# Fitting a nanobody to the charged and nonpolar surfaces of FhuF

This site on FhuF, a siderophore-iron reductase from Pseudoalteromonas, poses a mixed chemical problem. Its helices present aromatic and aliphatic side chains, while its loops carry charges of both signs. A binder, here a 126-residue nanobody, has to cover nonpolar surface while compensating the polar groups it takes out of water. Every structure and binding effect described here is a computational prediction, not a measurement.

Target sequence, possibly one domain of the protein: MLPNLTPFFKQPYQAYARGVSLQSSHPTLDFAEFITSAHFVDHVTHFSRQQGVMRPRAQASVWHMHYTLSIFPSIIVSQSLLKISLPLQLHELSYEPKHMRILLPSQGSECLMDNTDSRYRGLLFDHLSPLHDCLQEQFGVKKRTLWSNCFYRLNDLFETIVQIVGPHPTLVTDRQILNHADNIAQLNNPLKFKTITCHDKNGHYQLRPECCLLHQREDGSYCHDCPKHKHHMHHVKARRHKTR

Starting nanobody: EVQLVESGGGVVQPGGSLRLSCAASGFKFRNYEDHWVRQAPGKGPEWVSSIVETGDETLYADSVKGRFTISRDNSKNTLYLQMNSLRPEDTALYYCARTDLISYRGTTGGDEFDYSSQGTLVTVSS

Folding the sequences together gives this model.
Amino acid sequence: MLPNLTPFFKQPYQAYARGVSLQSSHPTLDFAEFITSAHFVDHVTHFSRQQGVMRPRAQASVWHMHYTLSIFPSIIVSQSLLKISLPLQLHELSYEPKHMRILLPSQGSECLMDNTDSRYRGLLFDHLSPLHDCLQEQFGVKKRTLWSNCFYRLNDLFETIVQIVGPHPTLVTDRQILNHADNIAQLNNPLKFKTITCHDKNGHYQLRPECCLLHQREDGSYCHDCPKHKHHMHHVKARRHKTR
Amino acid sequence: EVQLVESGGGVVQPGGSLRLSCAASGFKFRNYEDHWVRQAPGKGPEWVSSIVETGDETLYADSVKGRFTISRDNSKNTLYLQMNSLRPEDTALYYCARTDLISYRGTTGGDEFDYSSQGTLVTVSS
Repeated sequence: MLPNLTPFFKQPYQAYARGVSLQSSHPTLDFAEFITSAHFVDHVTHFSRQQGVMRPRAQASVWHMHYTLSIFPSIIVSQSLLKISLPLQLHELSYEPKHMRILLPSQGSECLMDNTDSRYRGLLFDHLSPLHDCLQEQFGVKKRTLWSNCFYRLNDLFETIVQIVGPHPTLVTDRQILNHADNIAQLNNPLKFKTITCHDKNGHYQLRPECCLLHQREDGSYCHDCPKHKHHMHHVKARRHKTR
Repeated sequence: EVQLVESGGGVVQPGGSLRLSCAASGFKFRNYEDHWVRQAPGKGPEWVSSIVETGDETLYADSVKGRFTISRDNSKNTLYLQMNSLRPEDTALYYCARTDLISYRGTTGGDEFDYSSQGTLVTVSS
């Protein structure tokens, strides 16, 4: 856990902050070197095979869903709540494979520009984009699948953070801009998806833009919000026919 | 079918000890984080402790720190809670729960657990 996040991740929420730290009692690796190595392939494959996932594309997606759960809570609180720019460039980071923990060189510094672009450009373009390039290269997973995973995780974790710390204008603004802006920092926004709204007895929910492939886990099933779930296939087919 | 079956509850004097067990079946135990939760009579659920799937990182509620120890044995698909220096306020229904590392949130209020056991009663009284 980053020390300045301790007031926000109190019991029972401490587990959300475990994916980002300044130090580790376990072996660590240079992250930029690691993700381009055969050791990274072995790491991702080993984790995903423990989940019963044998196909390479699904192995990358399963690992990525865990990785984003591990790191996003600390990043959201630091950047949206504390308005701190975290040092997330891959060449600045160490990685602890045992717990999928990234180690930062510092807790970051106050973001001089108080806008979503300045807070989140580092996460999107200096961290996630090059990580997604490596995963696609080594596992054949589509970048659209990985950005759809990020879309799901960010939205889920923004809601969770509001439950933990209460509503905050910057949390609302950052989530809205990340979901809807055409561009972030003058680059195409990879998190902007067209979504399908569904409803059930519990209310409204959004379908995921792409299948996360989690159903390929040994004891897994399609997520309720998965576009490949049989309950949603008519919405997906209707959307495709509209493009004619 | 997913099952979590707890045992080891009972009546104990203040200052005593109990060891709770939770046996898992019907799922890949090593793919889940595990938790102990308790509910005192007339009160809501209270999170007690959590353990990562690897067994080497743990969290405790302040009310039980230093007295309770969570552990797991992935070869036996079993979760444990060692309870020492028991107090009357530890009297509750104790149950185990799991969270999927990938599809669900960690331990928070509401419906964050994807499966929970029925519970075993611990009574601390003279």

Numbering is sequential along each chain and follows no antibody scheme. Replacements are always in the binder, and each mutant is made from and compared with the best design so far.

## 1. Glu57Ile

Binder Glu57 lies against target His99 and forms a salt bridge with target Arg101. Introducing Glu57Ile is predicted to lower binding, so the starting design stays. The mutant has no reliable pose, but a likely cost is the lost charge pairing, which isoleucine cannot supply.

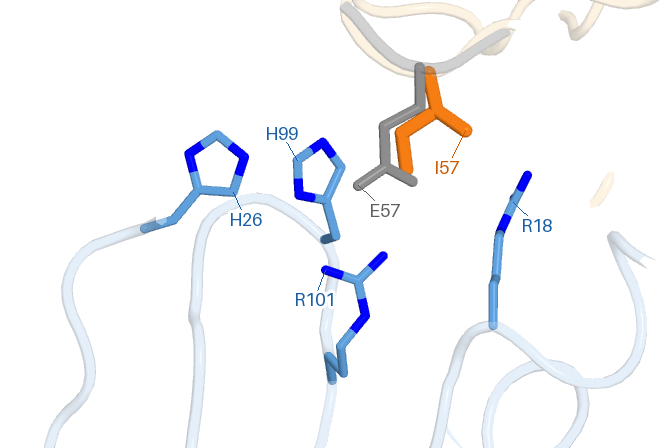
Glu57Ile is laid onto the earlier pose, with the old side chain gray, the new one orange, and target Arg18, His26, His99 and Arg101 blue. The close-ups each come from a single predicted structure, whose polar contacts are dashed; the text goes by what most predictions agree on, which may be fewer bonds.

## 2. Ile102Trp/Ser103Gln

Binder Ile102 nestles among target Phe47, Gln51, Met65, His66, Leu214 and Arg217, with a backbone hydrogen bond to target Arg153. Its neighbour Ser103 hydrogen-bonds to target Arg217. With Ile102Trp/Ser103Gln, the nanobody is expected to bind less strongly, and the pair is dropped. Its placement becomes uncertain. Tryptophan may be too large for the pocket, though its effect cannot be separated from that of the glutamine.

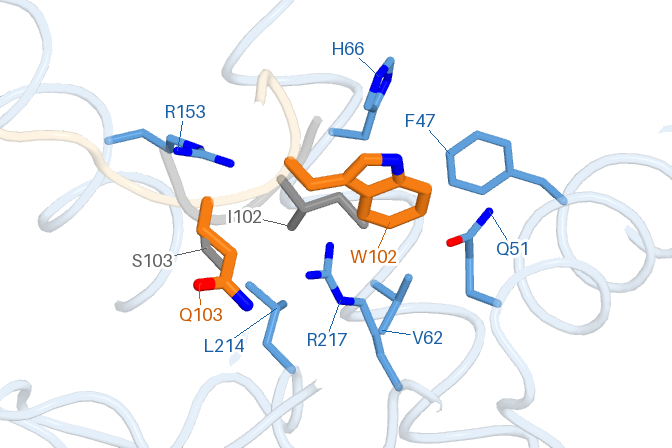
Ile102Trp/Ser103Gln is shown among target Phe47, Gln51, Val62, His66, Arg153, Leu214 and Arg217.

## 3. Asp111Ile

Binder Asp111 has no lasting contact with the target. The Asp111Ile change greatly increases predicted affinity, and this mutant becomes the best design so far. Ile111 rests against target Pro12, so the gain plausibly comes from exchanging an unpaired carboxylate for a compact hydrocarbon beside the proline ring. It comes despite binder Asp62 losing a hydrogen bond to target Gln11 and binder Leu101 losing contact with target His66.

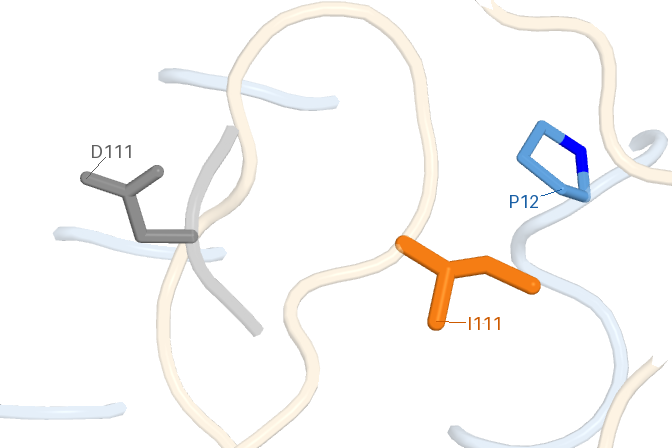
Asp111Ile is shown beside target Pro12, with the old binder laid onto the new pose.

## 4. Asn31Phe

Binder Asn31 hydrogen-bonds to the backbone of target Gln50 and sits against target Gln51. Under Asn31Phe, modelled binding is far worse, and asparagine stays. No dependable pose emerges. Phenylalanine cannot replace the amide's hydrogen bond, and its ring probably fits poorly so close to the target's main chain.

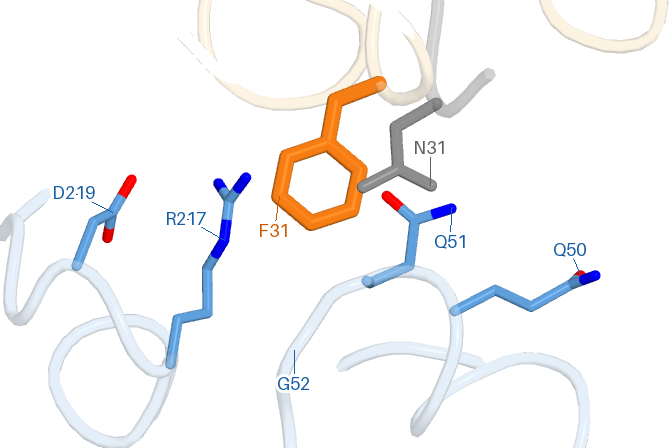
Asn31Phe is shown with target Gln50, Gln51, Gly52, Arg217 and Asp219.

## 5. Arg30Gln/Gly106Asp

In the best design so far, binder Arg30 only grazes target Gln50, as binder Gly106 does target Tyr16. Arg30Gln/Gly106Asp makes predicted binding little different and is not carried forward. Neither new side chain holds a contact. Both positions seem peripheral enough to tolerate a change of charge.

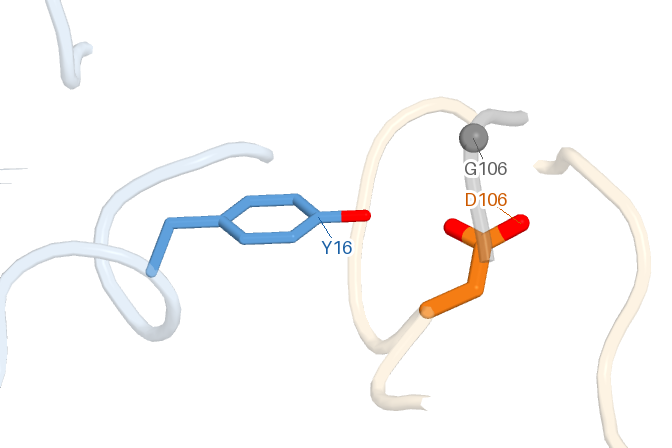
Gly106Asp is shown near target Tyr16, with the old binder laid onto the new pose.

## 6. Arg105Gln/Gly106Val

Binder Arg105 brushes target Tyr16 and Tyr152, and binder Gly106 skims the same Tyr16. Introducing Arg105Gln/Gly106Val is predicted to leave binding essentially intact, and the best design so far stands. Both new residues meet target Tyr16 only lightly, while binder Tyr32 gains a hydrogen bond to target Asp219. The side chains at 105 and 106 appear to contribute little.

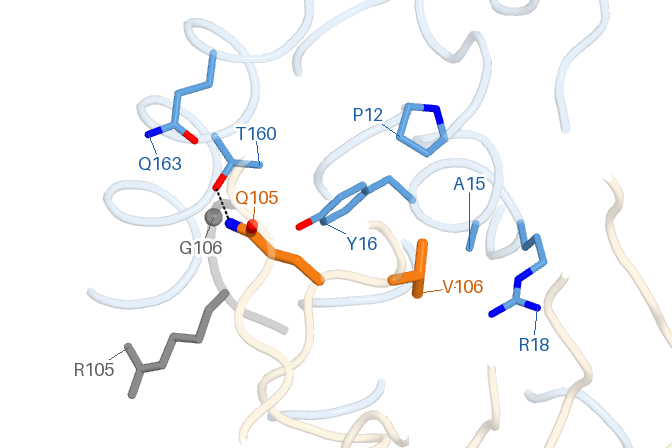
Arg105Gln/Gly106Val is shown with target Pro12, Ala15, Tyr16, Arg18, Thr160 and Gln163, with the old binder laid onto the new pose.

## 7. Tyr32Lys

Binder Tyr32 makes only glancing contact with target Asp219. With Tyr32Lys, the nanobody is expected to bind less strongly, so tyrosine is kept.

The lysine settles against target His66 instead of pairing with the aspartate, and the pose shifts. Binder Phe29 gains contact with target Gln51, Gly52 and Glu218, but binder Asn31 loses its hydrogen bond to target Gln50, and binder Ile102 parts from target Arg217. The tyrosine may help position the neighbouring loops.

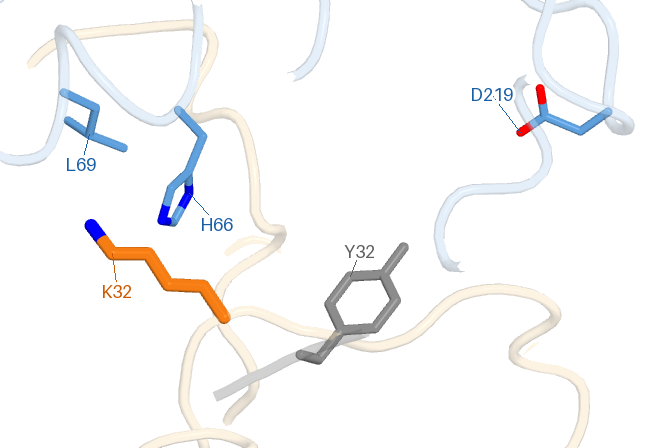
Tyr32Lys is shown with target His66, Leu69 and Asp219.

## 8. Tyr104Pro/Glu112Pro

In the binder's long CDR3 loop, Tyr104 lies against target Tyr16, while binder Glu112 has no regular partner. The Tyr104Pro/Glu112Pro change increases computed affinity, and both prolines join Ile111 in the best design so far.

Pro104 meets target Leu69, Pro112 takes over the contact with target Tyr16, and binder Leu101 returns to target His66. Proline offers a nonpolar ring and restricts the backbone, so better packing and a stiffer loop may both help. Neither replacement can be credited alone.

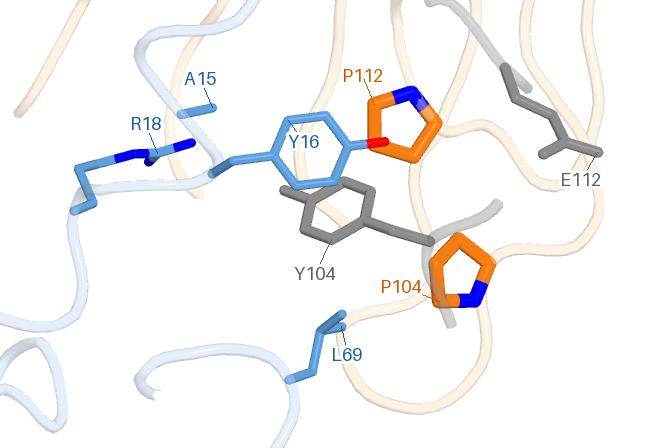
Tyr104Pro/Glu112Pro is shown with target Ala15, Tyr16, Arg18 and Leu69.

## 9. Tyr32Lys

With the prolines in place, binder Tyr32 just reaches target Arg217 and Asp219. Under Tyr32Lys, predicted binding is far worse, and the mutant is set aside.

The lysine finds no stable partner and the pose moves again. Binder Asn31 picks up target Phe47 but loses its hydrogen bond to target Gln50. Binder Lys28 loses its salt bridge to target Glu218, and binder Leu59 leaves target Ala15. This again suggests a positioning role for the tyrosine.

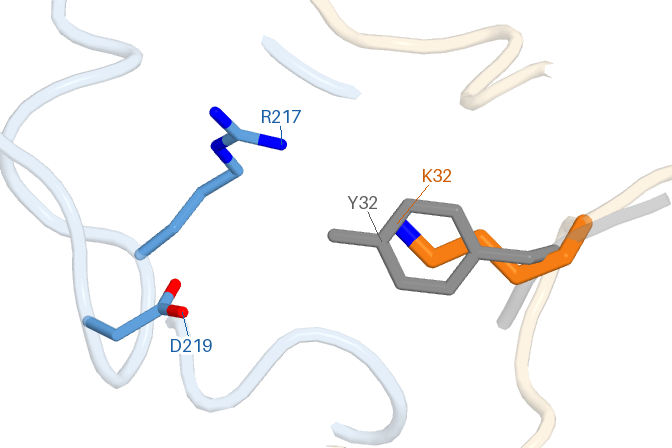
Tyr32Lys is shown with target Arg217 and Asp219.

## 10. Thr54Arg/Asp100Pro

Binder Thr54 lightly contacts target His99, and binder Asp100 forms a salt bridge with target Arg217. Thr54Arg/Asp100Pro makes modelled binding much weaker and is not kept. There is no trustworthy pose, and either replacement could be responsible: arginine brings positive charge toward target Lys98, while proline removes the salt bridge and may distort the loop.

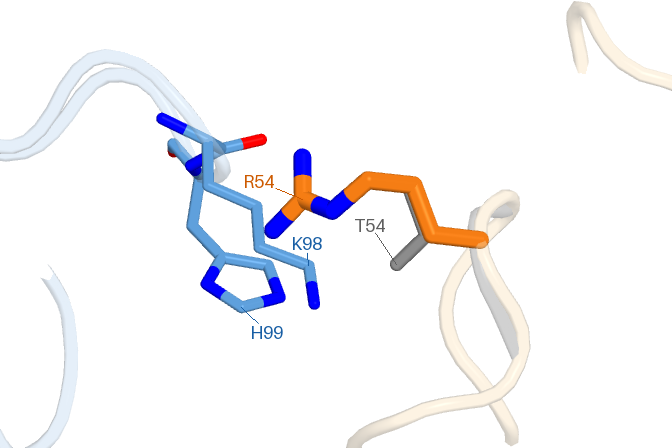
Thr54Arg is laid onto the earlier pose beside target Lys98 and His99.

## 11. Asn31Phe

In the proline-containing design, binder Asn31 still hydrogen-bonds to the backbone of target Gln50 and touches target Gln51. Introducing Asn31Phe is predicted to lower binding sharply, so asparagine remains. The mutant again cannot be placed reliably. The same result in both backgrounds suggests that this spot suits a small hydrogen-bonding side chain.

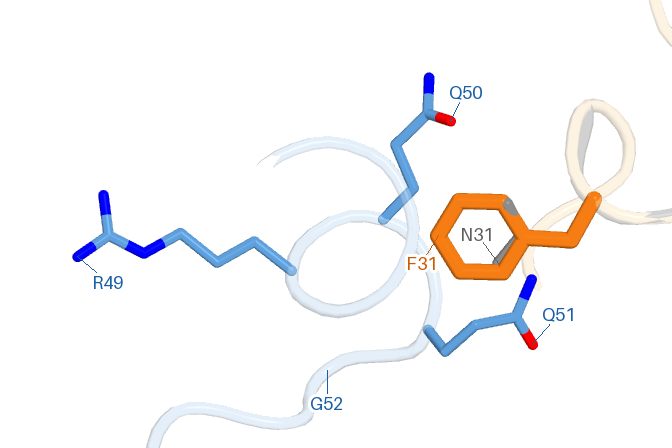
Asn31Phe is laid onto the earlier pose beside target Arg49, Gln50, Gln51 and Gly52.

## 12. Ile111Val

Binder Ile111 now only grazes target Pro12. The Ile111Val change does not appreciably alter predicted affinity, and isoleucine is retained. Valine keeps the same light contact. Both residues are nonpolar and beta-branched, and isoleucine's extra carbon seems dispensable.

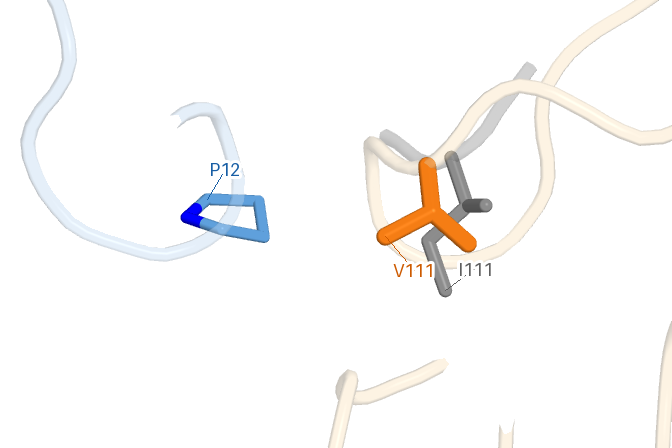
Ile111Val is shown beside target Pro12.

## 13. Glu57Ile/Ile102Phe

Binder Glu57 still engages target His99 and Arg101. Binder Ile102 sits among target Phe47, Gln51, Val62, Met65, Leu214 and Arg217, keeping its backbone hydrogen bond to target Arg153. With Glu57Ile/Ile102Phe, the nanobody is expected to bind far less strongly, and neither replacement is kept.

No pose is convincing. Glu57Ile was unfavorable alone in the starting design, and an aromatic ring at 102 may add crowding, but this pair does not isolate that cost.

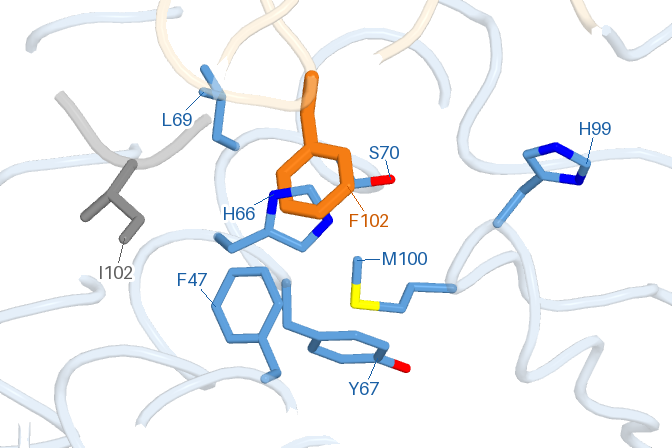
Ile102Phe is laid onto the earlier pose with target Phe47, His66, Tyr67, Leu69, Ser70, His99 and Met100.

## 14. Thr108Leu

Binder Thr108 touched target Tyr13 in the starting design but has no persistent contact in the best design so far. Under Thr108Leu, computed binding is better, and leucine is carried forward. It makes no persistent contact either, so the interface contacts do not explain the gain.

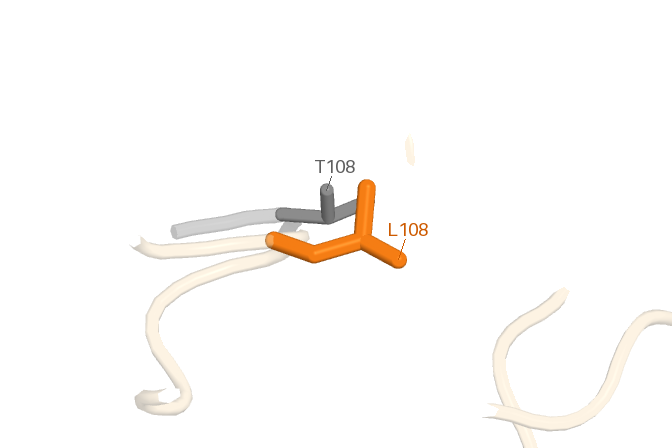
Thr108Leu is shown with no target residue close enough to be drawn.

## 15. Ile111Leu

Binder Ile111 lies at the fringe of target Pro12 and Tyr16. Ile111Leu makes predicted binding weaker, so isoleucine stays. Leucine actually packs against target Pro12 and Tyr13, and binder Asn31 gains a hydrogen bond to target Gln51, so the contacts do not account for the loss. Since valine was tolerated, beta-branching may matter for the loop's shape.

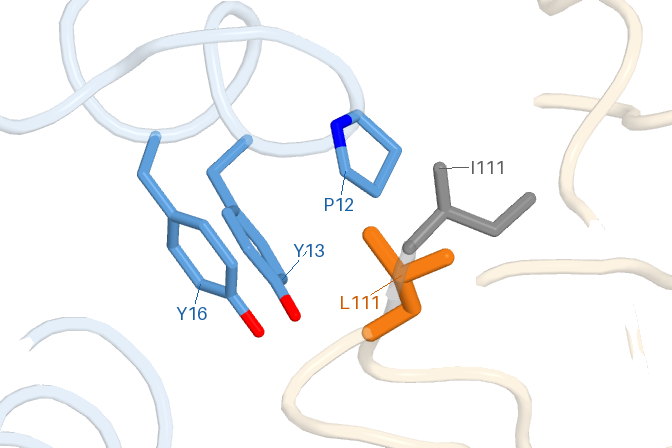
Ile111Leu is shown with target Pro12, Tyr13 and Tyr16.

## 16. Gly110His

Binder Gly110 skims target Pro12, Tyr13 and Tyr16. Introducing Gly110His is predicted to lower binding, and glycine is retained.

The histidine leans on target Tyr13, which also gains a hydrogen bond with the backbone of binder Gly109. Binder Asn31 adds a hydrogen bond to target Gln51, but binder Glu57 ends up near the like charge of target Glu96. That repulsion, or the loss of glycine's backbone freedom, may outweigh the added contacts.

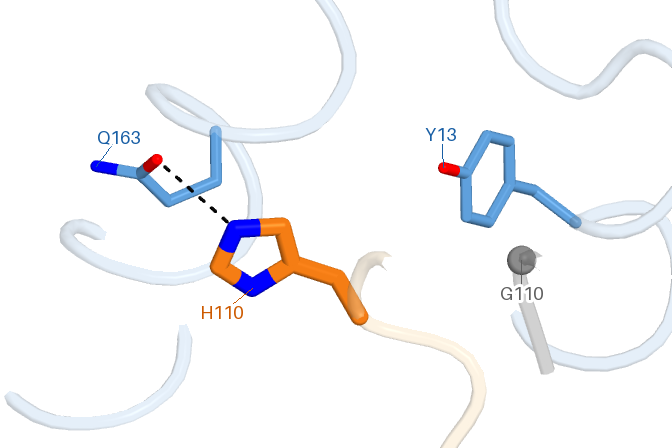
Gly110His is shown with target Tyr13 and Gln163, with the old binder laid onto the new pose.

## 17. Asp56Phe/Ile111Leu

Binder Asp56 forms a salt bridge with target Lys98 and hydrogen-bonds to target His99, while binder Ile111 brushes target Pro12 and Tyr16. With Asp56Phe/Ile111Leu, the nanobody is expected to bind much less strongly, and the pair is dropped. Its pose is uncertain. Ile111Leu alone cost less in this same background, so the further loss probably reflects phenylalanine's inability to make the aspartate's polar contacts.

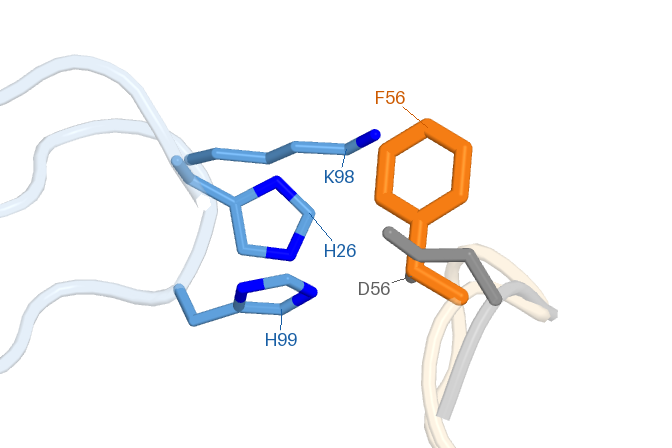
Asp56Phe is laid onto the earlier pose beside target His26, Lys98 and His99.

## What this target wants from a binder

The highest-ranked design carries Tyr104Pro/Thr108Leu/Asp111Ile/Glu112Pro. Its predicted binding is far better than that of the start, and its interface is modelled with confidence.

Final nanobody: EVQLVESGGGVVQPGGSLRLSCAASGFKFRNYEDHWVRQAPGKGPEWVSSIVETGDETLYADSVKGRFTISRDNSKNTLYLQMNSLRPEDTALYYCARTDLISPRGTLGGIPFDYSSQGTLVTVSS

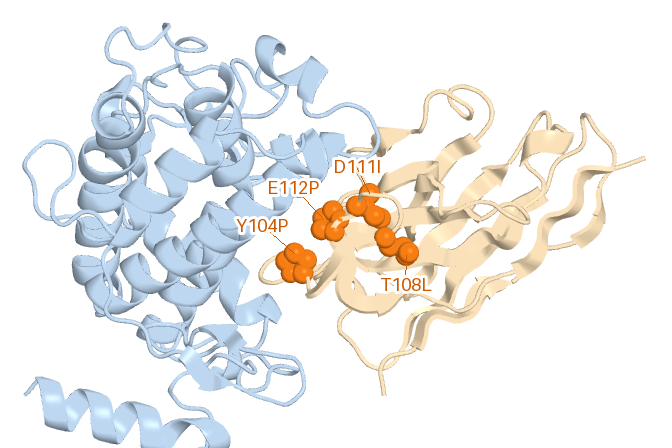
The final complex is shown with the target pale blue, the binder pale orange, and the side chains that differ from the start as orange spheres.

The predictions favor acidic side chains opposite the target's basic ones: binder Glu33, Asp56, Glu57 and Asp100 pair with target Arg18, Lys98, Arg101 and Arg217, respectively. Binder Lys28 supplies the reverse pairing with target Glu218. A small amide at binder position 31 suits the backbone of target Gln50, apparently supported by binder Tyr32.

For packing, they favor binder Ile102 in the pocket around target Phe47, Val62 and Leu214, with binder Leu101 against target His66. Binder Trp47 and Leu59 cover the stretch around target Pro12 and Gln14. Within CDR3, they prefer the proline pair at 104 and 112, leucine at 108, glycine at 110 and a beta-branched nonpolar residue at 111. Binder positions 30, 105 and 106 tolerate the replacements tried.

The predictions argue against hydrophobic replacements for the binder's salt-bridging acids, phenylalanine at 31, lysine at 32, histidine at 110, and aspartate or leucine at 111. Aromatic residues at 102 also look unfavorable, although they were tested only alongside other replacements.